A nanobody against a DUF4178 domain-containing protein

The starting design is a nanobody that sits against a DUF4178 domain-containing protein from Rufibacter latericius, using both its framework and its CDR loops. All structures and binding outcomes here are computed, and none has been measured.

Target: MICLFKEPGYTMNGFEVKEKSILPAQPLEVICPQCKNSIALFTFAQAKSVVCKRCSYLSEVQDGKLVPIQEVDKEKRDPLLPIGSEGRIQGVLYMVVGFLVYKEQNLKYRWREYVLFNPVHGYSFLSEYDGHWTFFRFISDFSIGAKRTLPALYYMDREFKLYNKYRSQVLSARGEFFWHITKDNSQHLEYIAPPTWSPLP

Starting design: EVQLVESGGGLVQTGDSLRLSCAASGSLSSFTVSAWFRQAPGKQRELVARVDSGGSTYYADFAKVRFTISRDTAKQTVYLQMSSLRPEDTAVYYCAVGDLNRIYWGQGTQVTVSS

This is the structural model for those sequences.
Amino acid sequence: MICLFKEPGYTMNGFEVKEKSILPAQPLEVICPQCKNSIALFTFAQAKSVVCKRCSYLSEVQDGKLVPIQEVDKEKRDPLLPIGSEGRIQGVLYMVVGFLVYKEQNLKYRWREYVLFNPVHGYSFLSEYDGHWTFFRFISDFSIGAKRTLPALYYMDREFKLYNKYRSQVLSARGEFFWHITKDNSQHLEYIAPPTWSPLP
Amino acid sequence: EVQLVESGGGLVQTGDSLRLSCAASGSLSSFTVSAWFRQAPGKQRELVARVDSGGSTYYADFAKVRFTISRDTAKQTVYLQMSSLRPEDTAVYYCAVGDLNRIYWGQGTQVTVSS
């Protein structure tokens, strides 16, 4: 289970591919088992799955090598932010390391999602739908999430009410991911708090 | 400019405990994240653990049970407590701290676990 803070209203003016990365990266070179393309992994051995940028074949990372699983390109769609591009969000410099296209299970609703990485701050996400960008911060204090019921979630002594429930399916992906990607539907529960806002630590 | 100096490495036996220290030349409280990485010969440098300014931690799978990261902002020091050491833990261990887009790395300290 992954818990995230959702922050809409971003404009992505500043992500760009640099000639030299300004993040201290130490890429691992692995070989795509399907098309033999060389793939650079940037996340200091944190990747659990990889989807080849050339042939869209999903592999799991085992002992520094790729074990092939399946193709994950049911619809051609390019990222608006290229993998390897870098940008700053809330003062933190991130690199785009992964890209996914999701579809809602029963609707034609589709959106882009980006996996962002900083070597010491860890992972974050961006999503894009119809030109609207949303930033997601990782919630590191899982113990508060254990107080979740379907209509309510309690976090930092505040009640969040269920706002949206839907299922998603991965249509395509590229890059590296810190979780095992599947083509099975994933359930999403979105909760919203009253307007009493507190900054996160 | 921040300098990080790791210490506490050395040669130990399987099953031993070892505490690594990383002394920062500036205020550690000015950095939002502190981390330990390691690199074995012929392998990629990998994350061991990180801790943020709020005390939240993250551990690599191999470290979750046996290693503990902590900060002491009064001493400007980041620690890695390692227990139940195994030969596969042999590596150079690197301290890192980050703020905004600045990441500072130490020179590393060697840990060698025999037998």
């Amino acid at each position: 289970m992954i818990c995230l803070f959702k922050e809409p209203g971003y404009t992505m003016n500043g992500f760009e591919v640099k000639e030299k990365s300004i993040l201290p990266a130490q890429p691992l070179e692995v070989i795509c088992p399907q098309c033999k393309n060389s793939i650079a992994l940037f996340t200091f051995a944190q990747a659990k799955s990889v989807v080849c940028k050339r042939c869209s074949y999903l592999s799991e990372v085992q002992d520094g090598k790729l074990v092939p699983i399946q193709e994950v390109d049911k619809e051609k769609r390019d990222p608006l932010l290229p993998i390897g591009s870098e940008g700053r969000i809330q003062g933190v410099l991130y690199m785009v390391v992964g890209f996914l296209v999701y579809k809602e299970q029963n609707l034609k609703y589709r959106w882009r999602e980006y996996v962002l990485f900083n070597p010491v701050h860890g992972y974050s996400f961006l999503s894009e739908y119809d030109g609207h960008w949303t930033f997601f911060r990782f919630i590191s204090d899982f113990s508060i999430g254990a107080k979740r019921t379907l209509p309510a979630l309690y976090y930092m002594d505040r009640e969040f009410k269920l706002y949206n429930k839907y299922r998603s399916q991965v249509l395509s992906a590229r890059g590296e991911f810190f979780w095992h990607i599947t083509k099975d539907n994933s359930q999403h529960l979105e909760y919203i708090a009253p307007p009493t806002w507190s900054p996160l630590p | 400019e921040v300098q990080l100096v790791e210490s506490g490495g050395g040669l130990v036996q399987t099953g031993d405990s070892l505490r690594l220290s990383c002394a920062a030349s500036g205020s550690l409280s000015s950095f939002t994240v502190s981390a330990w990485f390691r690199q074995a010969p012929g392998k990629q440098r990998e994350l061991v653990a990180r801790v943020d300014s709020g005390g939240s931690t993250y551990y690599a799978d191999f470290a979750k049970v046996r290693f503990t990261i902590s900060r002491d902002t009064a001493k400007q020091t980041v620690y890695l407590q390692m227990s139940s050491l195994r030969p596969e833990d042999t590596a150079v261990y690197y301290c890192a701290v980050g703020d905004l887009n600045r990441i500072y790395w130490g020179q590393g300290t060697q840990v060698t676990v025999s037998s």

Numbering is sequential along each chain, without an antibody scheme. Framework residues Phe37, Arg45 and Trp105 gather around target Phe44. Binder Leu47 forms a backbone-to-backbone hydrogen bond with that phenylalanine and rests against target Gln46, while binder Gln44 meets target Leu28 and hydrogen-bonds to the target backbone at Gln26 and Ala45. In CDR1, Thr32 hydrogen-bonds to target His121, and Val33 covers target Val120 and His121. In CDR3, Leu100 lies against target Gly91, and Ile103 against target Pro119 and Val120.

Round 1. Q: How do T32K, G98L and N101S rate together? A: Harmful to predicted binding. Beforehand, binder Thr32 bonds to target His121, Gly98 grazes target Val120 and His121, and Asn101 skims the target around Arg88. The variant cannot be placed reliably. A lost bond or crowding by leucine is plausible, but neither is isolated. The start remains the working design.

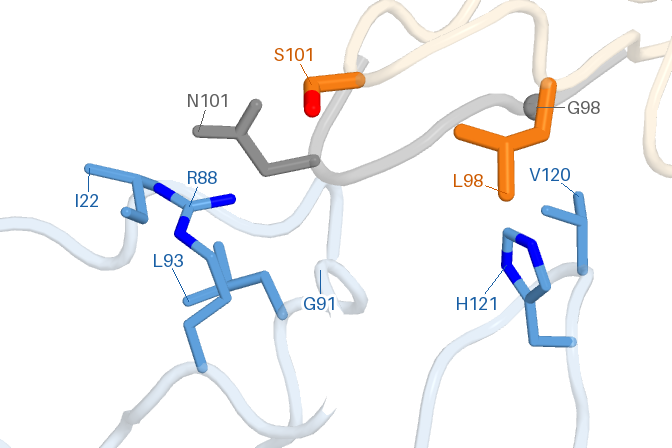
N101S and G98L on the earlier pose near target Arg88, Val120 and His121, with old side chains gray, new ones orange and target residues blue. Each close-up shows one of several predicted models, with close polar atoms joined by dashes; the text follows the consensus of the predictions, so the two can differ.

Round 2. Q: With S56T, is binding tightened or loosened? A: Seemingly neither, as modelled. Serine in CDR2 brushes target Ser140, and threonine adds only a faint touch on target Asp141. The extra methyl group apparently buries little, and serine stays.

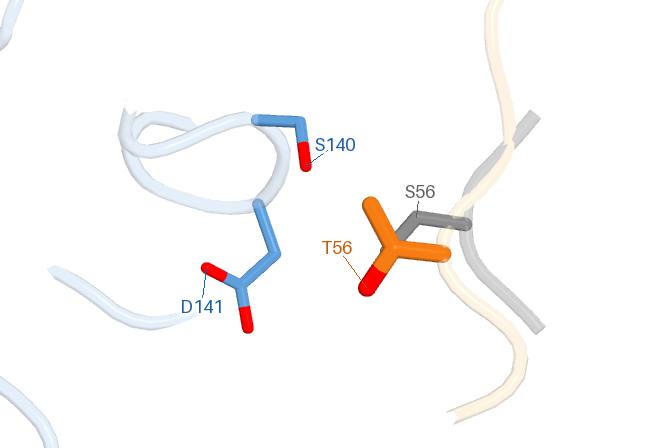
S56T beside target Ser140 and Asp141.

Round 3. Q: What happens to affinity when R50P is introduced? A: Predicted affinity falls. Arg50 in CDR2 lightly touches target Gln46 and Val120 through Gly122, whereas the variant has no dependable placement. Proline may sacrifice that reach or distort the binder's backbone, and arginine is kept.

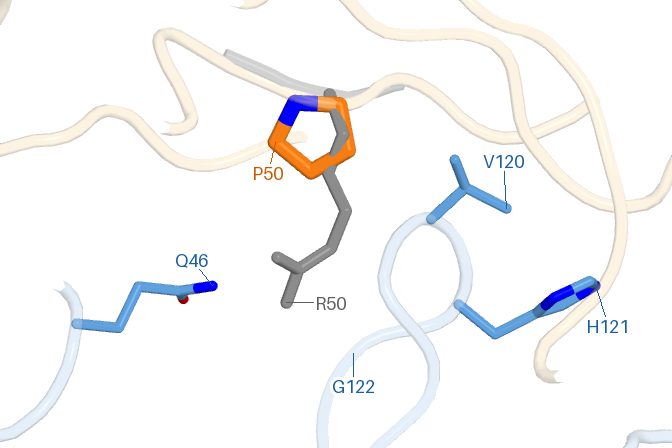
R50P on the earlier pose near target Gln46, Val120 and His121.

Round 4. Q: How does a variant with G98A, D99N and L100K fare? A: It is predicted to fare better. In CDR3, Ala98 settles against target Val120, which glycine only grazed. Asn99 turns aspartate's faint contact with target His121 into a backbone hydrogen bond. Lys100 keeps leucine's contact with target Gly91 and adds a backbone hydrogen bond to target Arg88. Although binder Thr32 loses its bond to target His121, the loop seems better seated. No single mutation can take the credit, and all three enter the working design.

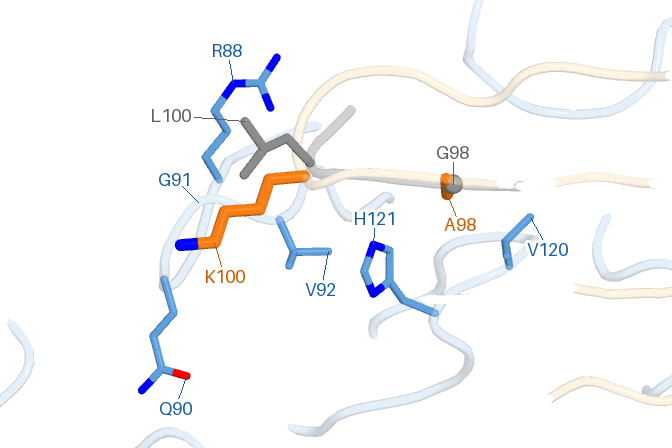
L100K and G98A with target Arg88, Gly91, Val120 and His121.

Round 5. Q: Can Y58F out-bind the working design? A: No, the prediction is a tie. Either ring at this CDR2 position only skims target Gln46, suggesting that the hydroxyl contributes little. Tyrosine stays.

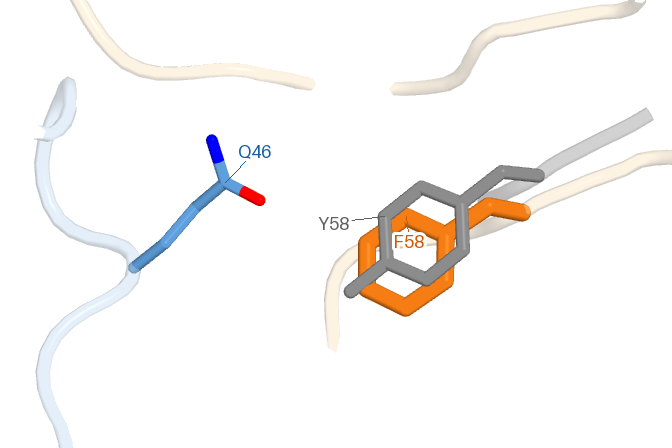
Y58F beside target Gln46.

Round 6. Q: What happens when the binder carries K100W? A: Binding is expected to deteriorate. Lysine contacts target Gly91 and Arg88, but the tryptophan variant finds no convincing position. Its rigid rings may be too bulky here, and flexible lysine is retained.

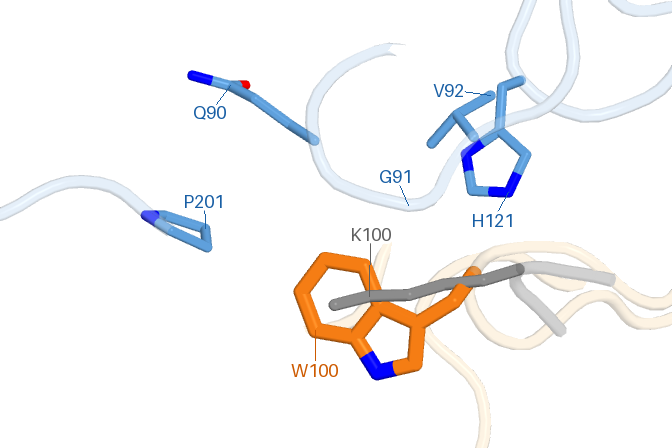
K100W near target Gln90, Gly91 and Val92.

Round 7. Q: How do A35W and R50W rate as a pair? A: Very harmful, by prediction. Binder Ala35 in CDR1 and Arg50 both lightly touch target Val120, and with tryptophans the arrangement becomes uncertain. Two large rings probably overcrowd this patch, though their effects cannot be separated. Both are dropped.

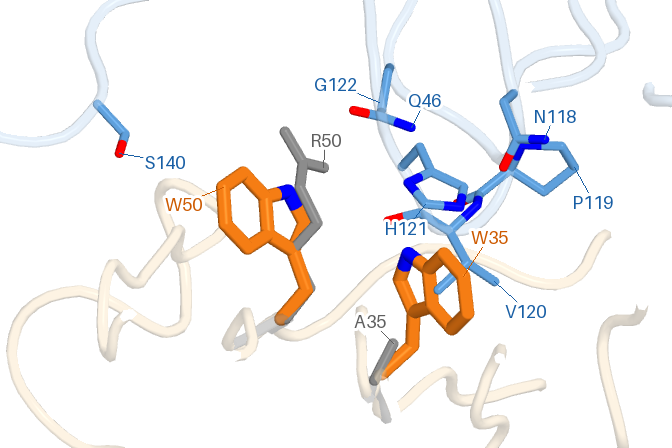
R50W and A35W on the earlier pose around target Gln46, Val120 and His121.

Round 8. Q: Does V33T tighten or loosen binding? A: It tightens, in the model. Threonine keeps valine's branched shape and its contacts with target Val120 and His121, while adding a hydrogen bond to the histidine. Binder Ala98 now rests against that histidine too. Adding a polar partner without adding bulk likely explains the gain, and Thr33 joins the working design.

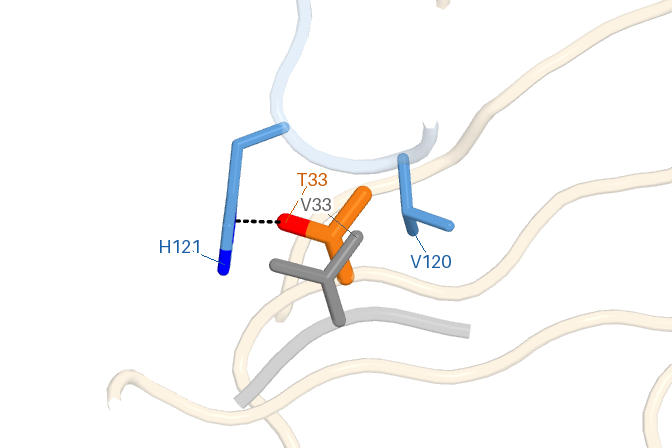
V33T against target Val120 and His121.

Round 9. Q: What does S30D do to affinity? A: Computed affinity holds steady. Neither residue at this CDR1 position keeps contact with the target, so the new charge presumably has no partner. Serine remains.

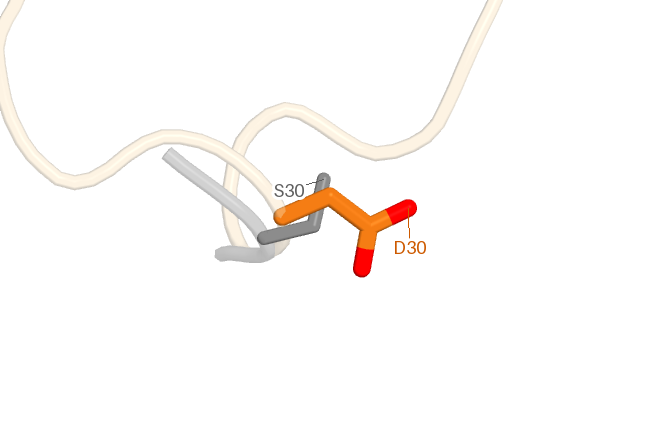
S30D, with no target residue close enough to draw.

Round 10. Q: How do A98L and K100R fare against the working design? A: Far worse, in the prediction. Binder Ala98 fits against target Val120 and His121, and Lys100 against target Gly91, but the variant's contacts are unresolved. Leucine at 98 also featured in round 1, which suggests limited room without clearing arginine of blame. Neither is kept.

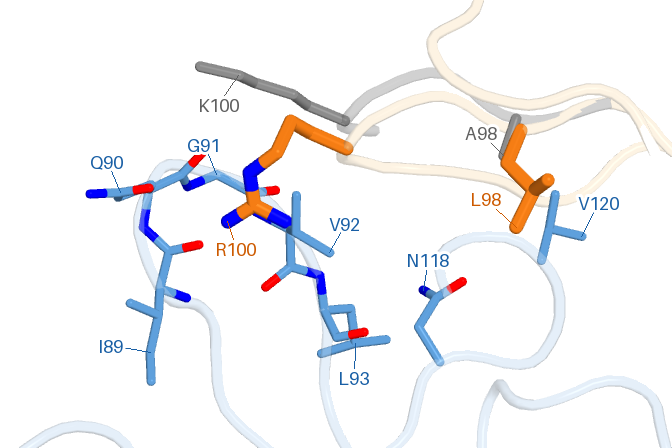
K100R and A98L on the earlier pose near target Gly91, Val92 and Val120.

Round 11. Q: Can T33M, S56N and N99L together out-bind the working design? A: No, predicted binding falls far short. At this stage, binder Thr33 and Asn99 hydrogen-bond to target His121, and binder Ser56 to target Ser140. The variant has no trustworthy placement. Larger, greasier neighbours may suit the histidine poorly, though the cause is not isolated. All three mutations are discarded.

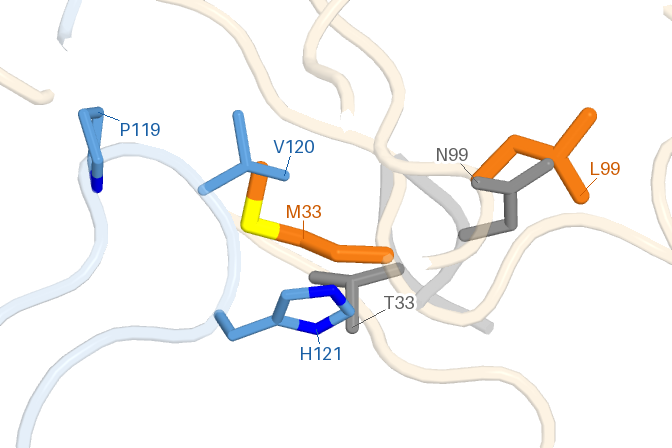
T33M and N99L on the earlier pose near target Pro119, Val120 and His121.

Round 12. Q: What happens to binding with A96M? A: Modelled binding deteriorates sharply. Ala96, at the base of CDR3, just reaches target Val120, and methionine leaves the complex ill defined. A light contact need not mean spare room, and the longer chain probably crowds the target or the binder itself. Alanine stays.

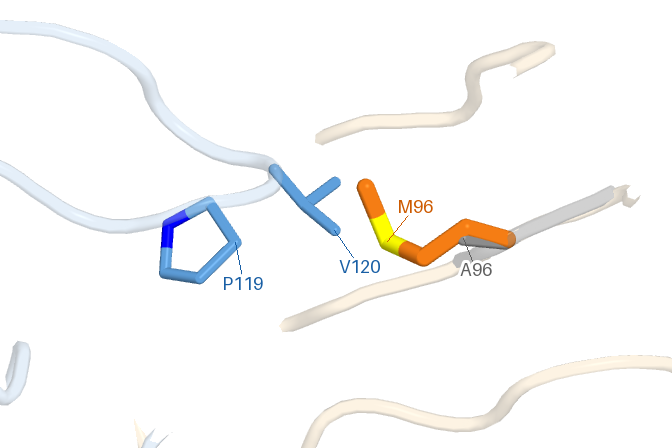
A96M on the earlier pose near target Pro119 and Val120.

Round 13. Q: How does K100V rate? A: Neutral, as computed. Valine preserves the backbone hydrogen bond to target Arg88 and the contact with target Gly91, and also meets target Val92. Lysine's charge therefore seems dispensable, although the working design is unchanged.

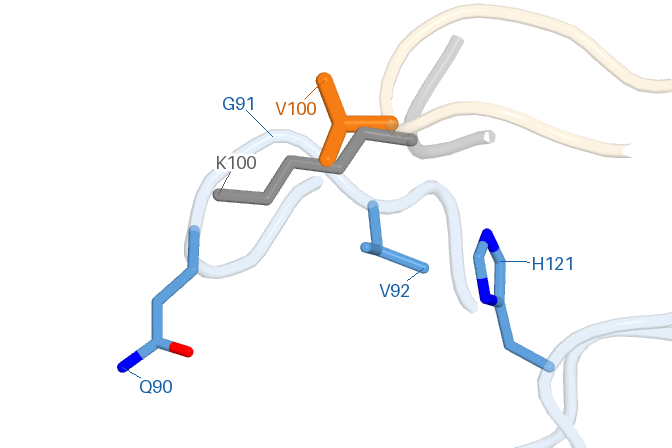
K100V near target Gln90, Gly91 and Val92.

Round 14. Q: With A35T, is binding tightened or loosened? A: Greatly loosened, the prediction says. Binder Ala35 grazes target Val120, and with threonine no reliable arrangement emerges. Even a small polar branch appears to fit badly here, so alanine is retained.

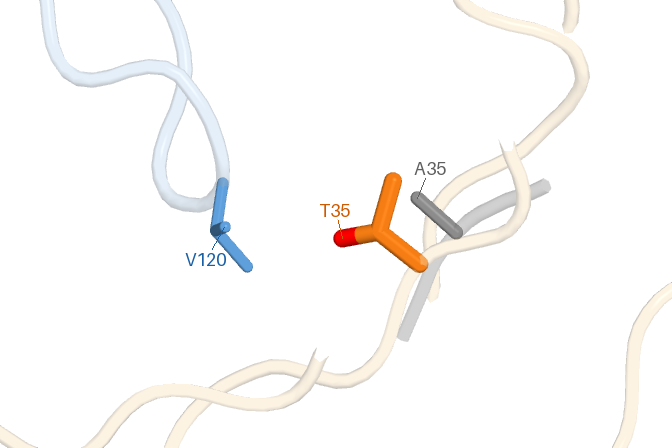
A35T beside target Val120.

Round 15. Q: What happens to affinity with A35I and K100T? A: Predicted affinity falls steeply. Binder Ala35 borders target Val120 and Lys100 meets target Gly91 and Arg88, while the variant's contacts are uncertain. Since position 100 accepts valine and position 35 rejects threonine, isoleucine is the likelier cause. Neither goes forward.

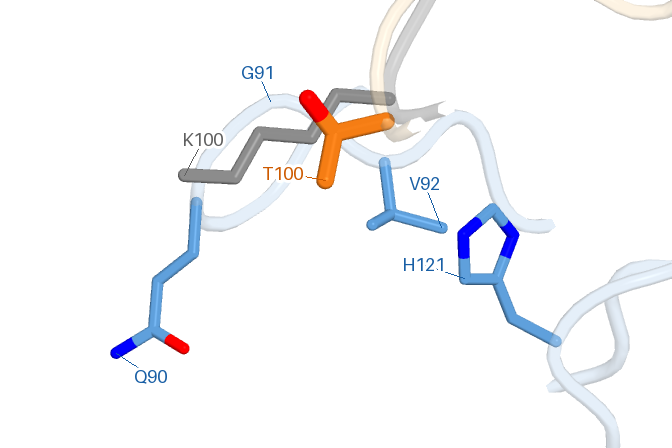
K100T near target Gln90, Gly91 and Val92.

Round 16. Q: How does a variant with R50F, Y58Q and I103W fare? A: It is expected to fare much worse. Binder Arg50 now hydrogen-bonds to target Gln46 and the target's Val120 backbone, Tyr58 brushes that glutamine, and Ile103 covers target Pro119 and Val120. The variant cannot be positioned with confidence. Phenylalanine lacks arginine's hydrogen-bond donors and tryptophan may be too large, but their shares are unknown. The set is dropped.

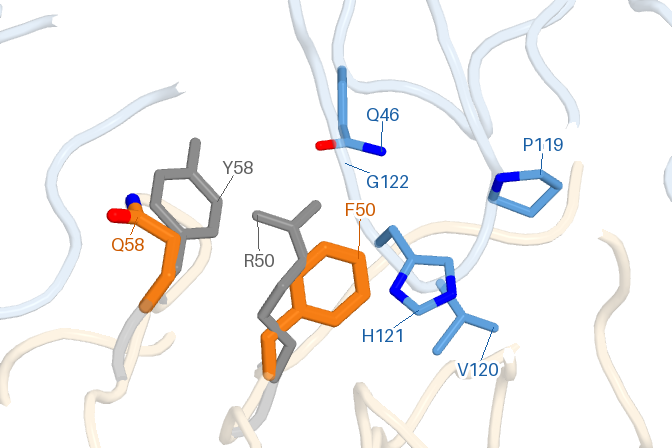
R50F and Y58Q on the earlier pose near target Gln46, Pro119 and Val120.

Round 17. Q: Can Y58T with N101S out-bind the working design? A: Yes, it is predicted to, and both are kept. Binder Thr58 gives up tyrosine's faint contact with target Gln46, while Ser101 skims target Arg88 and Gly91 as asparagine did. These contacts do not explain the gain. Elsewhere, binder Arg50 gains a hydrogen bond to the target's Pro119 backbone and presses against target Val120, while binder Gln44 loses its packing against target Ala45. The smaller side chains may let the binder settle differently, though neither is tested alone.

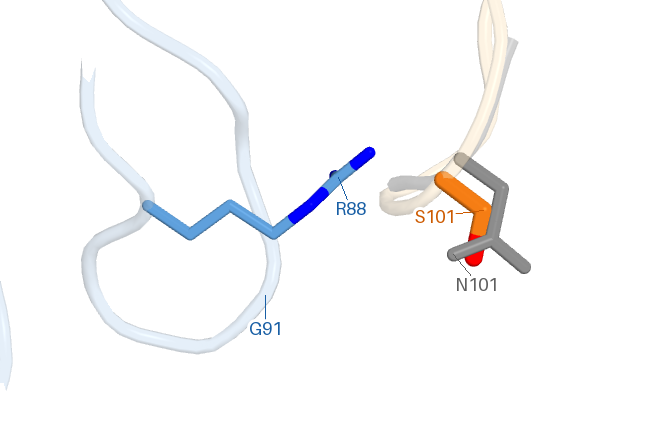
N101S near target Arg88 and Gly91.

The best design overall carries V33T, Y58T, G98A, D99N, L100K and N101S. It is predicted to bind far better than the start, with moderate confidence in its modelled interface.

Final design: EVQLVESGGGLVQTGDSLRLSCAASGSLSSFTTSAWFRQAPGKQRELVARVDSGGSTTYADFAKVRFTISRDTAKQTVYLQMSSLRPEDTAVYYCAVANKSRIYWGQGTQVTVSS

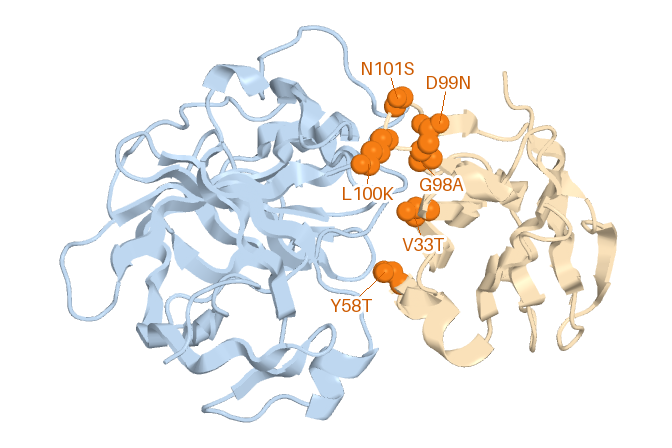
The final complex, with the target pale blue, the binder pale orange and side chains that differ from the start as orange spheres.

What does this target want from a binder? The predictions favor a close fit around target Pro119, Val120 and His121. On the binder, that means a small hydrogen-bonding threonine at 33, alanines at 35, 96 and 98, hydrophobic Ile103, a backbone hydrogen bond involving Asn99, and Arg50 reaching the target backbone. Beside target Gly91 and Val92, binder position 100 accepts lysine or valine.

The framework supplies another anchor, which no mutation tests. Binder Phe37, Arg45, Leu47 and Trp105 hold target Phe44, supported by a hydrogen bond from binder Gln39 to target Gln26 and a salt bridge from binder Asp61 to target Lys48.

At the edge, the predictions favor the binder's small Thr58 and Ser101 as a pair. They disfavor enlarging its Ala35 or Ala96, proline at 50 and tryptophan at 100. On the weaker evidence of combined mutations, they also disfavor leucine at 98, aromatic rings at 50 or 103, and larger hydrophobic side chains at 33 and 99.